# Editing a minibinder against a DUF6869 domain-containing protein

The target is a DUF6869 domain-containing protein from Alphaproteobacteria.

Target sequence: MGQNRYRDELERALARSDAKSLRDTISVYHQFAALDGKAAQSFYDDNSVEIDAVILSVNDPDKAFAYLALSTSMFDEPRFLMLMAAGPLENLMKKPRREVIGRIVAEARKNPRFRWMLTGVYLHAISDDARLAIAPLIAGMSSEGPVPDRSS

Starting binder sequence: MSMKSILKLKLEVLAARAGSDEDGVDELMDFYFEVLRELKELDPEFAERATERLAEIRYEFYDLEENGEGSLEEIKEKFVAALEEVAESI

Modelled complex:
């Protein structure tokens, strides 16, 4: 039971039949996040399907977890990881089913970057159950601290 | 990053979406009200002024929808300006 390919969210994301598409999509979002002003507006016009897929991923939690896990593996910029924290990660916790809270807690224990991203979540925006579950995981941590290393 | 800096990022993303032709303005205004609600706990007087400005823009949008009065381009320009102004001031 509990096979290695599904023991964390990154392995789960990479095992998906659409894994390449998810990586391409999050790469588009990463490019978008680096732009501002008219350039960002023009890029969004050309890539709204991909960008909205990330922004609205709460509607498909397996995809949201995949985008979050892929982000921790593919990118190092604290600004981008905190944007993902304040968007898809926070959104997962606004009206979470119990199993979603459990997945967040389990992933935070296994992936130091995912745990650090929880410090970027606005605690007053999420459910009481989610807030109680994640508060001990982030105690003594700060969104202003350094991004933890990727797993080696 | 401070929480104010993280809210700034959310507003910058909204501004880019609000300036494009691809998304519904009303739905983006809902997201902006959510961000302003979060900002209210950090800077309540500023957030209240921003909320009042957004409400005025939303009424203009409703006038356009209901009566064909006004210009979607002008409403979007006001909305983008409001988003950028708040993001700059944080």
């Amino acid at each position: 039971m509990g096979q290695n390919r599904y023991r964390d969210e990154l392995e789960r994301a990479l095992a998906r039949s659409d894994a390449k598409s998810l990586r391409d999509t999050i790469s588009v979002y990463h490019q978008f996040a680096a732009l501002d002003g008219k350039a960002a507006q023009s890029f969004y016009d050309d890539n709204s399907v991909e960008i909205d897929a990330v922004i609205l991923s709460v509607n498909d939690p397996d995809k949201a977890f995949a985008y979050l896990a892929l982000s921790t593996s593919m990118f190092d910029e604290p600004r981008f990881l905190m944007l993902m924290a304040a968007g898809p990660l926070e959104n997962l916790m606004k009206k979470p089913r119990r199993e979603v809270i459990g997945r967040i807690v389990a992933e935070a224990r296994k992936n130091p970057r995912f745990r650090w991203m929880l410090t970027g979540v606005y605690l007053h925006a999420i459910s009481d159950d989610a807030r109680l579950a994640i508060a001990p995981l982030i105690a003594g941590m700060s969104s202003e601290g350094p991004v933890p290393d990727r797993s080696s | 990053m401070s929480m104010k800096s993280i809210l700034k990022l959310k507003l910058e993303v909204l501004a880019a979406r609000a300036g494009s032709d691809e998304d519904g303005v009303d739905e983006l205004m809902d997201f902006y009200f959510e961000v302003l609600r979060e900002l209210k706990e950090l800077d309540p007087e500023f957030a209240e002024r921003a909320t009042e400005r957004l409400a005025e823009i939303r009424y203009e949008f409703y006038d356009l929808e209901e009566n064909g009065e006004g210009s979607l381009e002008e409403i979007k320009e006001k909305f983008v300006a409001a988003l950028e102004e708040v993001a700059e001031s944080i």

All structures and binding outcomes described here are computed, and none has been measured.

1. The first mutant, S2N + M3F + L9Q, ranks far worse than the starting design. In the binder's first helix, Leu9 lies against target Arg79 and Leu83; glutamine there hydrogen-bonds to the Arg79 backbone but gives up Leu83. Binder Asn2 gains a hydrogen bond to target Ser143, and Phe3 stays on target Tyr122, adding a backbone hydrogen bond. Meanwhile the binder shifts, taking its Ile6 off target Met82 and its Ser20 off target Tyr44. The new polar contacts may be poor compensation for the lost packing, though no single edit can be blamed. The starting sequence remains the working design.

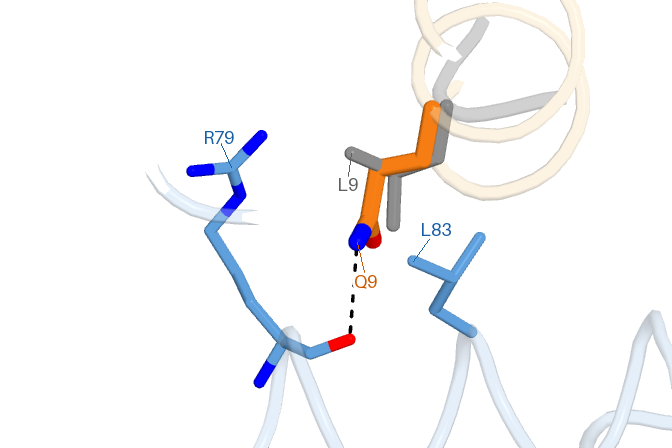
The L9Q edit beside target Arg79 and Leu83, with the old side chain in gray, the new one in orange and target residues in blue. The close-ups each come from a single predicted structure, whose polar contacts are dashed; the text goes by what most predictions agree on, which may be fewer bonds.

2. M1K + M3F + E41R is predicted to impair binding severely. Binder Met1 normally rests on target Arg79 and Met82 while its backbone hydrogen-bonds to target Ser143. Lysine loses all of this and lies against target Gly120 in a shifted pose. Binder Phe3 keeps contact with target Tyr122, whereas Arg41, in the binder's second helix, leaves that ring and hydrogen-bonds to target His124. Dislodging the N-terminus is a plausible cause, but M3F appears in both shifted mutants and may contribute.

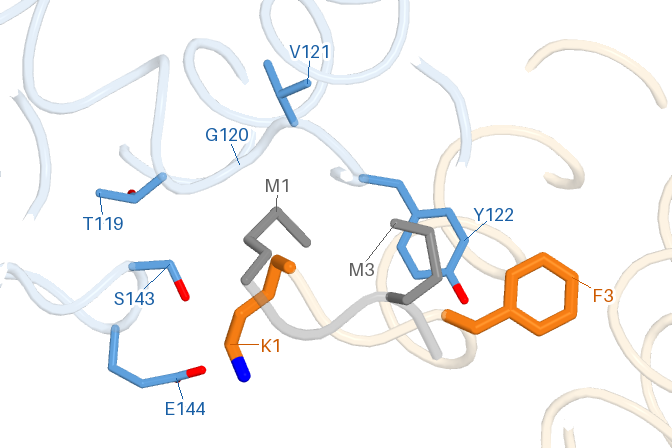
M1K and M3F near target Gly120, Tyr122 and Ser143, with the old binder superimposed on the new pose.

3. M1F + A16L + D23E is computed to be highly unfavorable. The binder cannot be placed reliably, so only the old contacts offer clues. Phenylalanine puts a rigid ring where flexible Met1 fits against target Arg79 and Met82, and leucine adds bulk where binder Ala16 meets target Phe32 and Ala40. Either could crowd the interface. Glutamate at binder position 23 preserves the negative charge that sits near target Asp52.

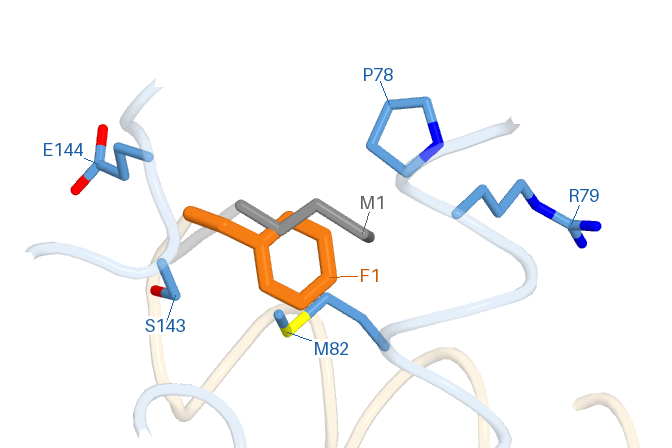
M1F overlaid on the earlier design's pose, with target Arg79, Met82 and Ser143.

4. With I6V + E12Y + E38D, the design ranks far worse, and its position on the target is uncertain. Valine shortens binder Ile6, which contacts target Met82 and Gly120. Tyrosine removes the charge that pairs binder Glu12 with target Arg79. Aspartate shortens binder Glu38, which touches target Tyr122, while retaining an acid at a position close to target Glu90. Several small losses may add up, but they cannot be separated here.

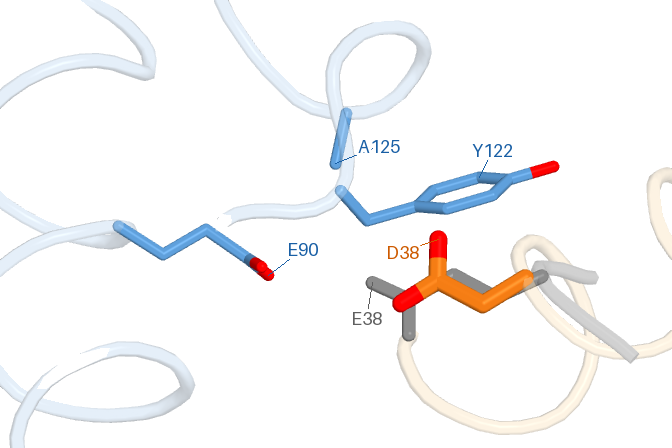
E38D placed on the earlier design's pose, beside target Glu90, Tyr122 and Ala125.

5. M3Y + A16W + E38R is predicted to destabilize the complex greatly, and no dependable arrangement of the two chains emerges. Binder Met3 and Glu38 both touch target Tyr122 in the working design, and arginine might in principle suit nearby target Glu90. My suspicion falls on tryptophan, which needs far more room than binder Ala16 occupies against target Phe32 and Ala40. Both mutants that enlarge this alanine lose a defined pose, although each carries other edits.

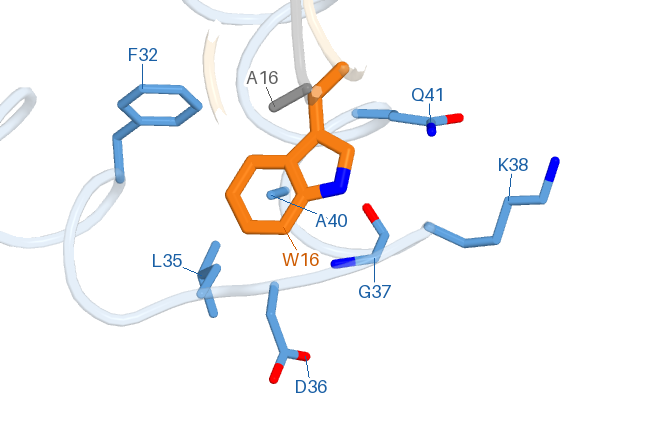
A16W superimposed on the earlier design's pose, among target Phe32, Gly37, Ala40 and Gln41.

6. R17F, a single edit, ranks far worse. In the first helix, binder Arg17 lies along target Tyr44 and Ile55 and forms a salt bridge with target Asp52. With phenylalanine, the prediction no longer settles on a trustworthy binding mode. A ring offers nonpolar surface but lacks arginine's reach, flexibility and charge, and some combination of those probably matters at this partly acidic site.

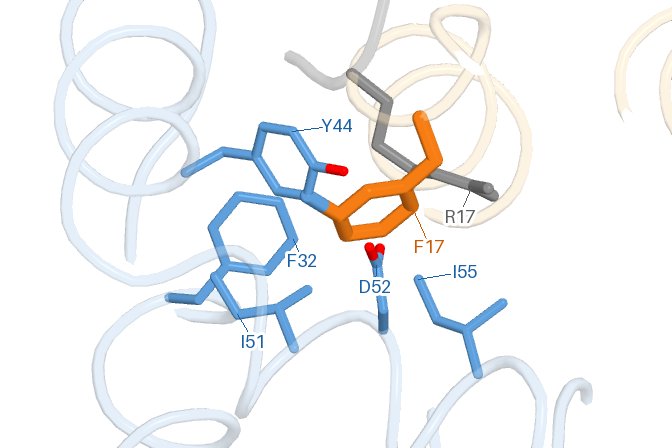
R17F with target Phe32, Tyr44, Asp52 and Ile55.

7. E41D is predicted to impair binding. Binder Glu41 hydrogen-bonds to target Tyr122 and rests against both Tyr122 and His124; aspartate contacts target Ala125 instead. Elsewhere, the salt bridges from binder Glu12 to target Arg79 and from binder Glu34 to target Lys94 disappear, and binder Arg17 trades packing with target Ile55 for a hydrogen bond to Tyr44. Since the charge is unchanged, the likely problem is reach: one methylene less seems enough to unsettle distant contacts.

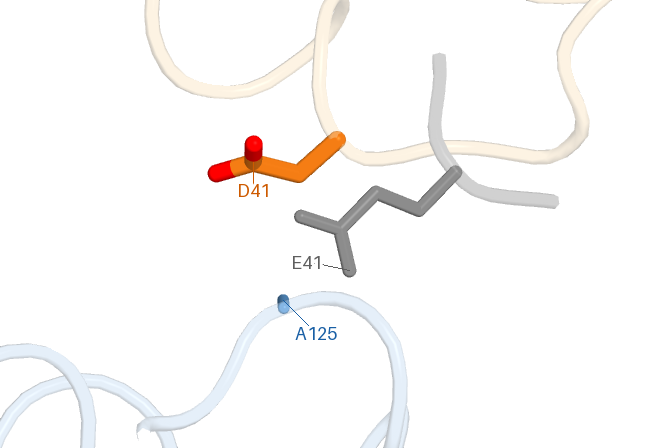
E41D beside target Ala125, with the old binder aligned to the new pose.

8. V13F is computed to be strongly unfavorable. Binder Val13 sits in the first helix against target Phe32 and Leu83. Phenylalanine keeps both partners and also reaches target Tyr29 and Ile55, so the contacts alone do not explain the result. The ring may be too large to fit this hydrophobic patch without strain. Touching more residues need not mean fitting better.

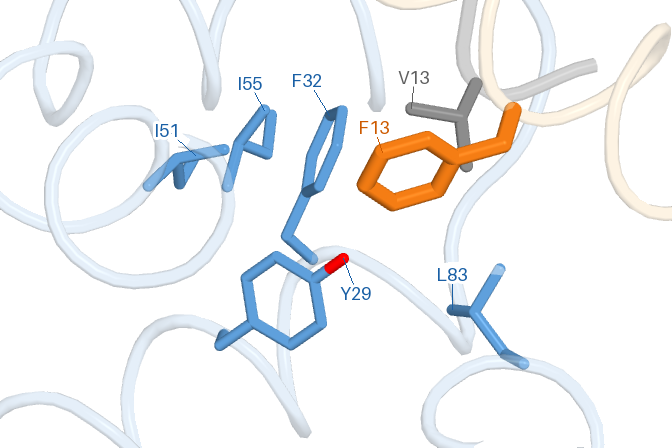
V13F among target Tyr29, Phe32, Ile55 and Leu83.

9. D23W is predicted to improve binding and is carried into the working design. Binder Asp23, in the loop after the first helix, lies close to target Asp52, acid against acid. Tryptophan only grazes target Tyr44, so relief of repulsion is a likelier explanation than new packing. Other charges rearrange too: binder Glu38 is no longer close to target Glu90, binder Glu41 replaces Glu34 as the partner of target Lys94, and binder Asp21 comes up against target Asp45. The bridge from binder Glu12 to target Arg79 is lost, suggesting that it is dispensable.

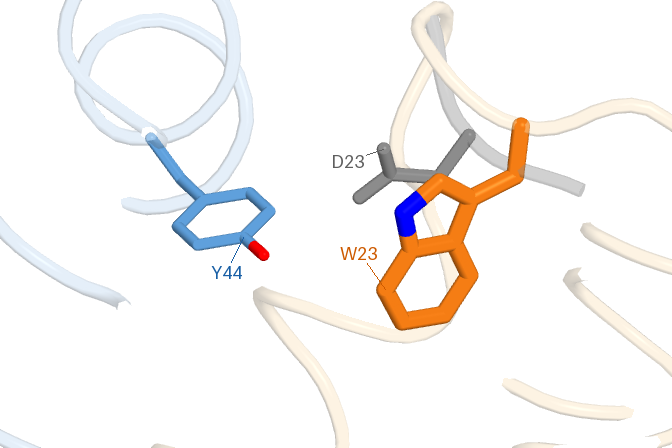
D23W next to target Tyr44, with the old binder overlaid on the new pose.

10. D21K + E22K + A81E is predicted to stabilize the complex, and all three edits join D23W in the working design. Binder Lys21 keeps the backbone hydrogen bond and packing that Asp21 has with target Asp45, without the clash of charges. Binder Glu22 only brushes the target, whereas Lys22 hydrogen-bonds to target Ser48 and forms a salt bridge with Asp52. Position 81, in the binder's fourth helix, has no lasting target contact before or after. The gain probably comes from matching the loop to an acidic surface, though the edits are not tested separately.

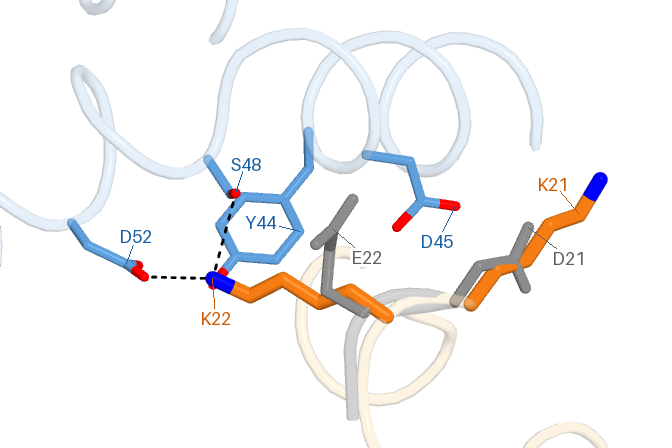
E22K and D21K with target Tyr44, Asp45, Ser48 and Asp52.

11. M3Q leaves predicted binding essentially unchanged. Binder Met3 lies against target Gly120 and Tyr122, and glutamine exchanges that packing for a hydrogen bond to the backbone of target Thr119. The trade appears even, so this position seems not to require a hydrophobic side chain. The working design keeps methionine.

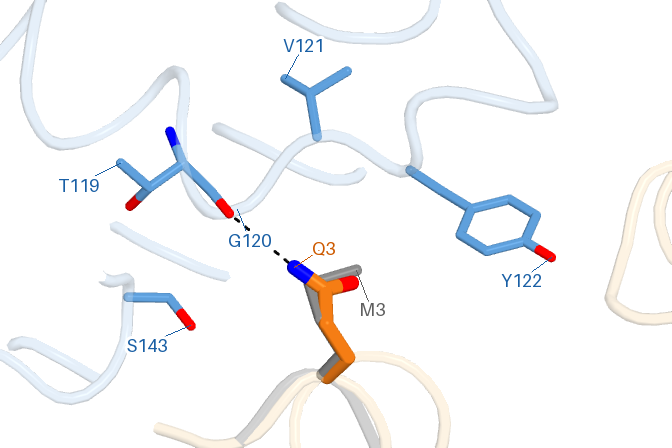
M3Q beside target Thr119, Gly120 and Tyr122.

12. The mutant M3R + A16G + K21P ranks far worse than the working design. Binder Arg3 hydrogen-bonds to the backbone of target Gly120 and Val121 and still touches Tyr122, but binder Asp43 loses its backbone hydrogen bond to that tyrosine. Glycine at binder position 16 retains only glancing contact with target Phe32 and Ala40, and may also loosen the helix. Binder Pro21, which has no amide hydrogen, loses the backbone hydrogen bond to target Asp45. Any of these losses could outweigh the arginine's new bonds.

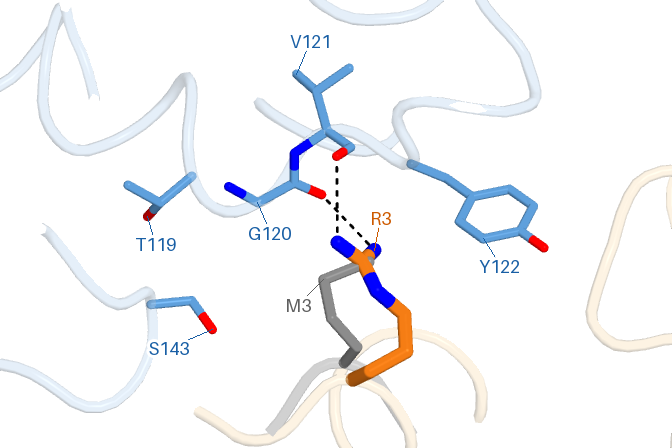
M3R with target Gly120, Val121 and Tyr122.

13. For M1I + I6R + R17Y, the prediction is a severely destabilized complex, with no reliable placement of the binder. In the working design, binder Met1 and Ile6 share target Met82, while binder Arg17 lies on target Tyr44 and Ile55. The edits bring branching and a charge to the first patch and a ring to the second. The result echoes R17F, though the other two edits may also do harm.

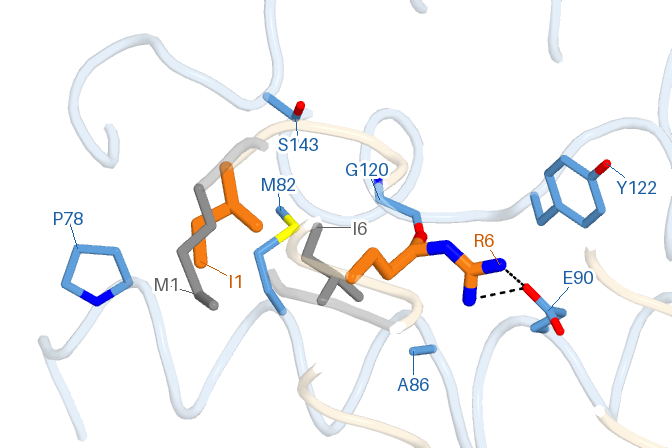
M1I and I6R mapped onto the earlier design's pose, near target Met82, Ala86, Gly120 and Ser143.

14. L9R + S20A + K21I is predicted to impair binding greatly. Binder Arg9 finds hydrogen bonds to the backbone of target Ala33 and Leu35, but forfeits leucine's packing and puts a positive charge beside target Arg79. In the binder loop, Ala20 touches target Gln41, Tyr44 and Asp45 but lacks serine's hydrogen bond to Asp45, and Ile21 makes no sustained contact. As with L9Q, a polar residue at position 9 accompanies a large drop, although the loop's lost bonds could matter as much.

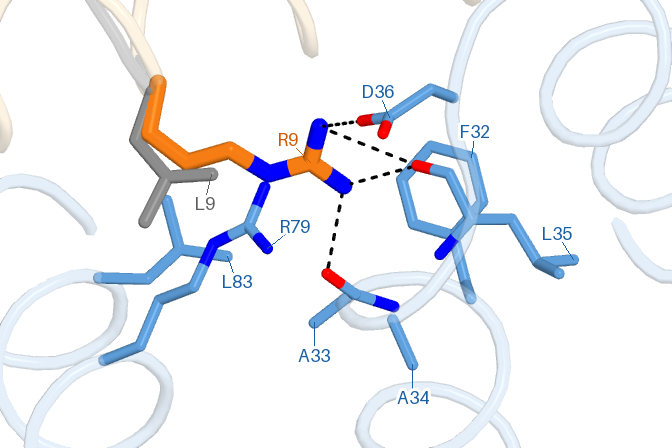
L9R among target Ala33, Leu35, Arg79 and Leu83.

15. G19N + S20N + D43M is computed to be unfavorable and is not kept. Binder Asn19 gains a hydrogen bond to target Gln41, and binder Asn20 bonds to target Tyr44 and Asp52 in place of Asp45. Binder Met43 loses the backbone hydrogen bond to target Tyr122. Unedited binder residues lose contacts as well: Leu9 with target Leu83, Ala16 with target Ala40, and the Lys21 backbone with target Asp45. The new bonds may come at the cost of seating the first helix less well.

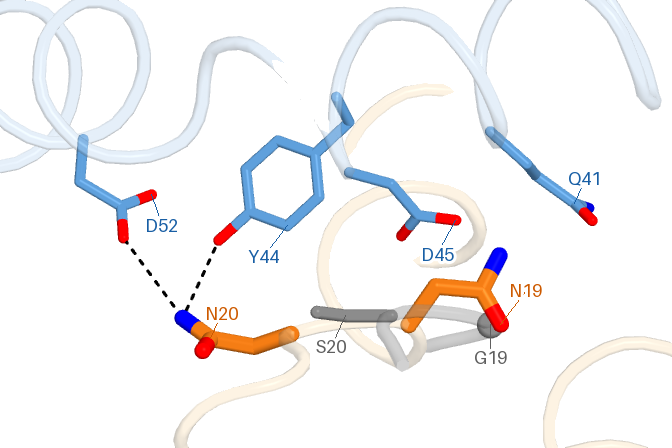
S20N and G19N with target Gln41, Tyr44, Asp45 and Asp52.

The best design overall is mutant 10, which carries D21K + E22K + D23W + A81E. It ranks far better than the start, and its interface is predicted with confidence.

Final binder sequence: MSMKSILKLKLEVLAARAGSKKWGVDELMDFYFEVLRELKELDPEFAERATERLAEIRYEFYDLEENGEGSLEEIKEKFVEALEEVAESI

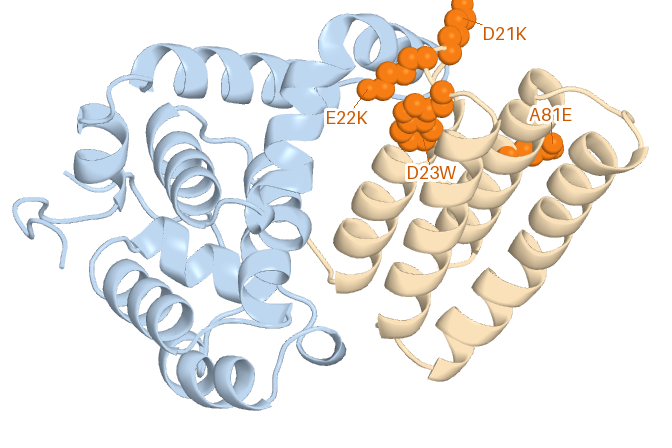
The whole final complex, with the target in pale blue, the binder in pale orange and side chains that differ from the start as orange spheres.

Against this target, the predictions favor a first helix with closely fitted nonpolar side chains. Binder Met1 and Ile6 cover target Met82, with the Met1 backbone tied to target Ser143. Binder Leu9, Val13 and Ala16 continue across target Arg79, Leu83, Phe32 and Ala40. Binder position 17 appears to suit a long, flexible arginine, which lies on target Tyr44 and Ile55 in the final design even without its original salt bridge.

In the following loop, the predictions favor removing acids and adding positive charge opposite target Asp45 and Asp52. Binder Ser20 and the Lys21 backbone hydrogen-bond to the former, Lys22 pairs with the latter, and position 23 does better as neutral tryptophan than as aspartate. Binder position 41 favors glutamate over the shorter aspartate and ends up paired with target Lys94, while binder Leu42 and the Asp43 backbone engage target Tyr122. Binder position 3 accepts either methionine or glutamine.

The clearest things to avoid in the binder, judging from single edits, are phenylalanine at 13 or 17 and a shortened acid at 41. With less certainty, because the edits come in groups, the predictions also disfavor replacing Met1 or Ile6, making position 9 polar, changing the size of Ala16, and giving up the loop's hydrogen bonds to target Asp45.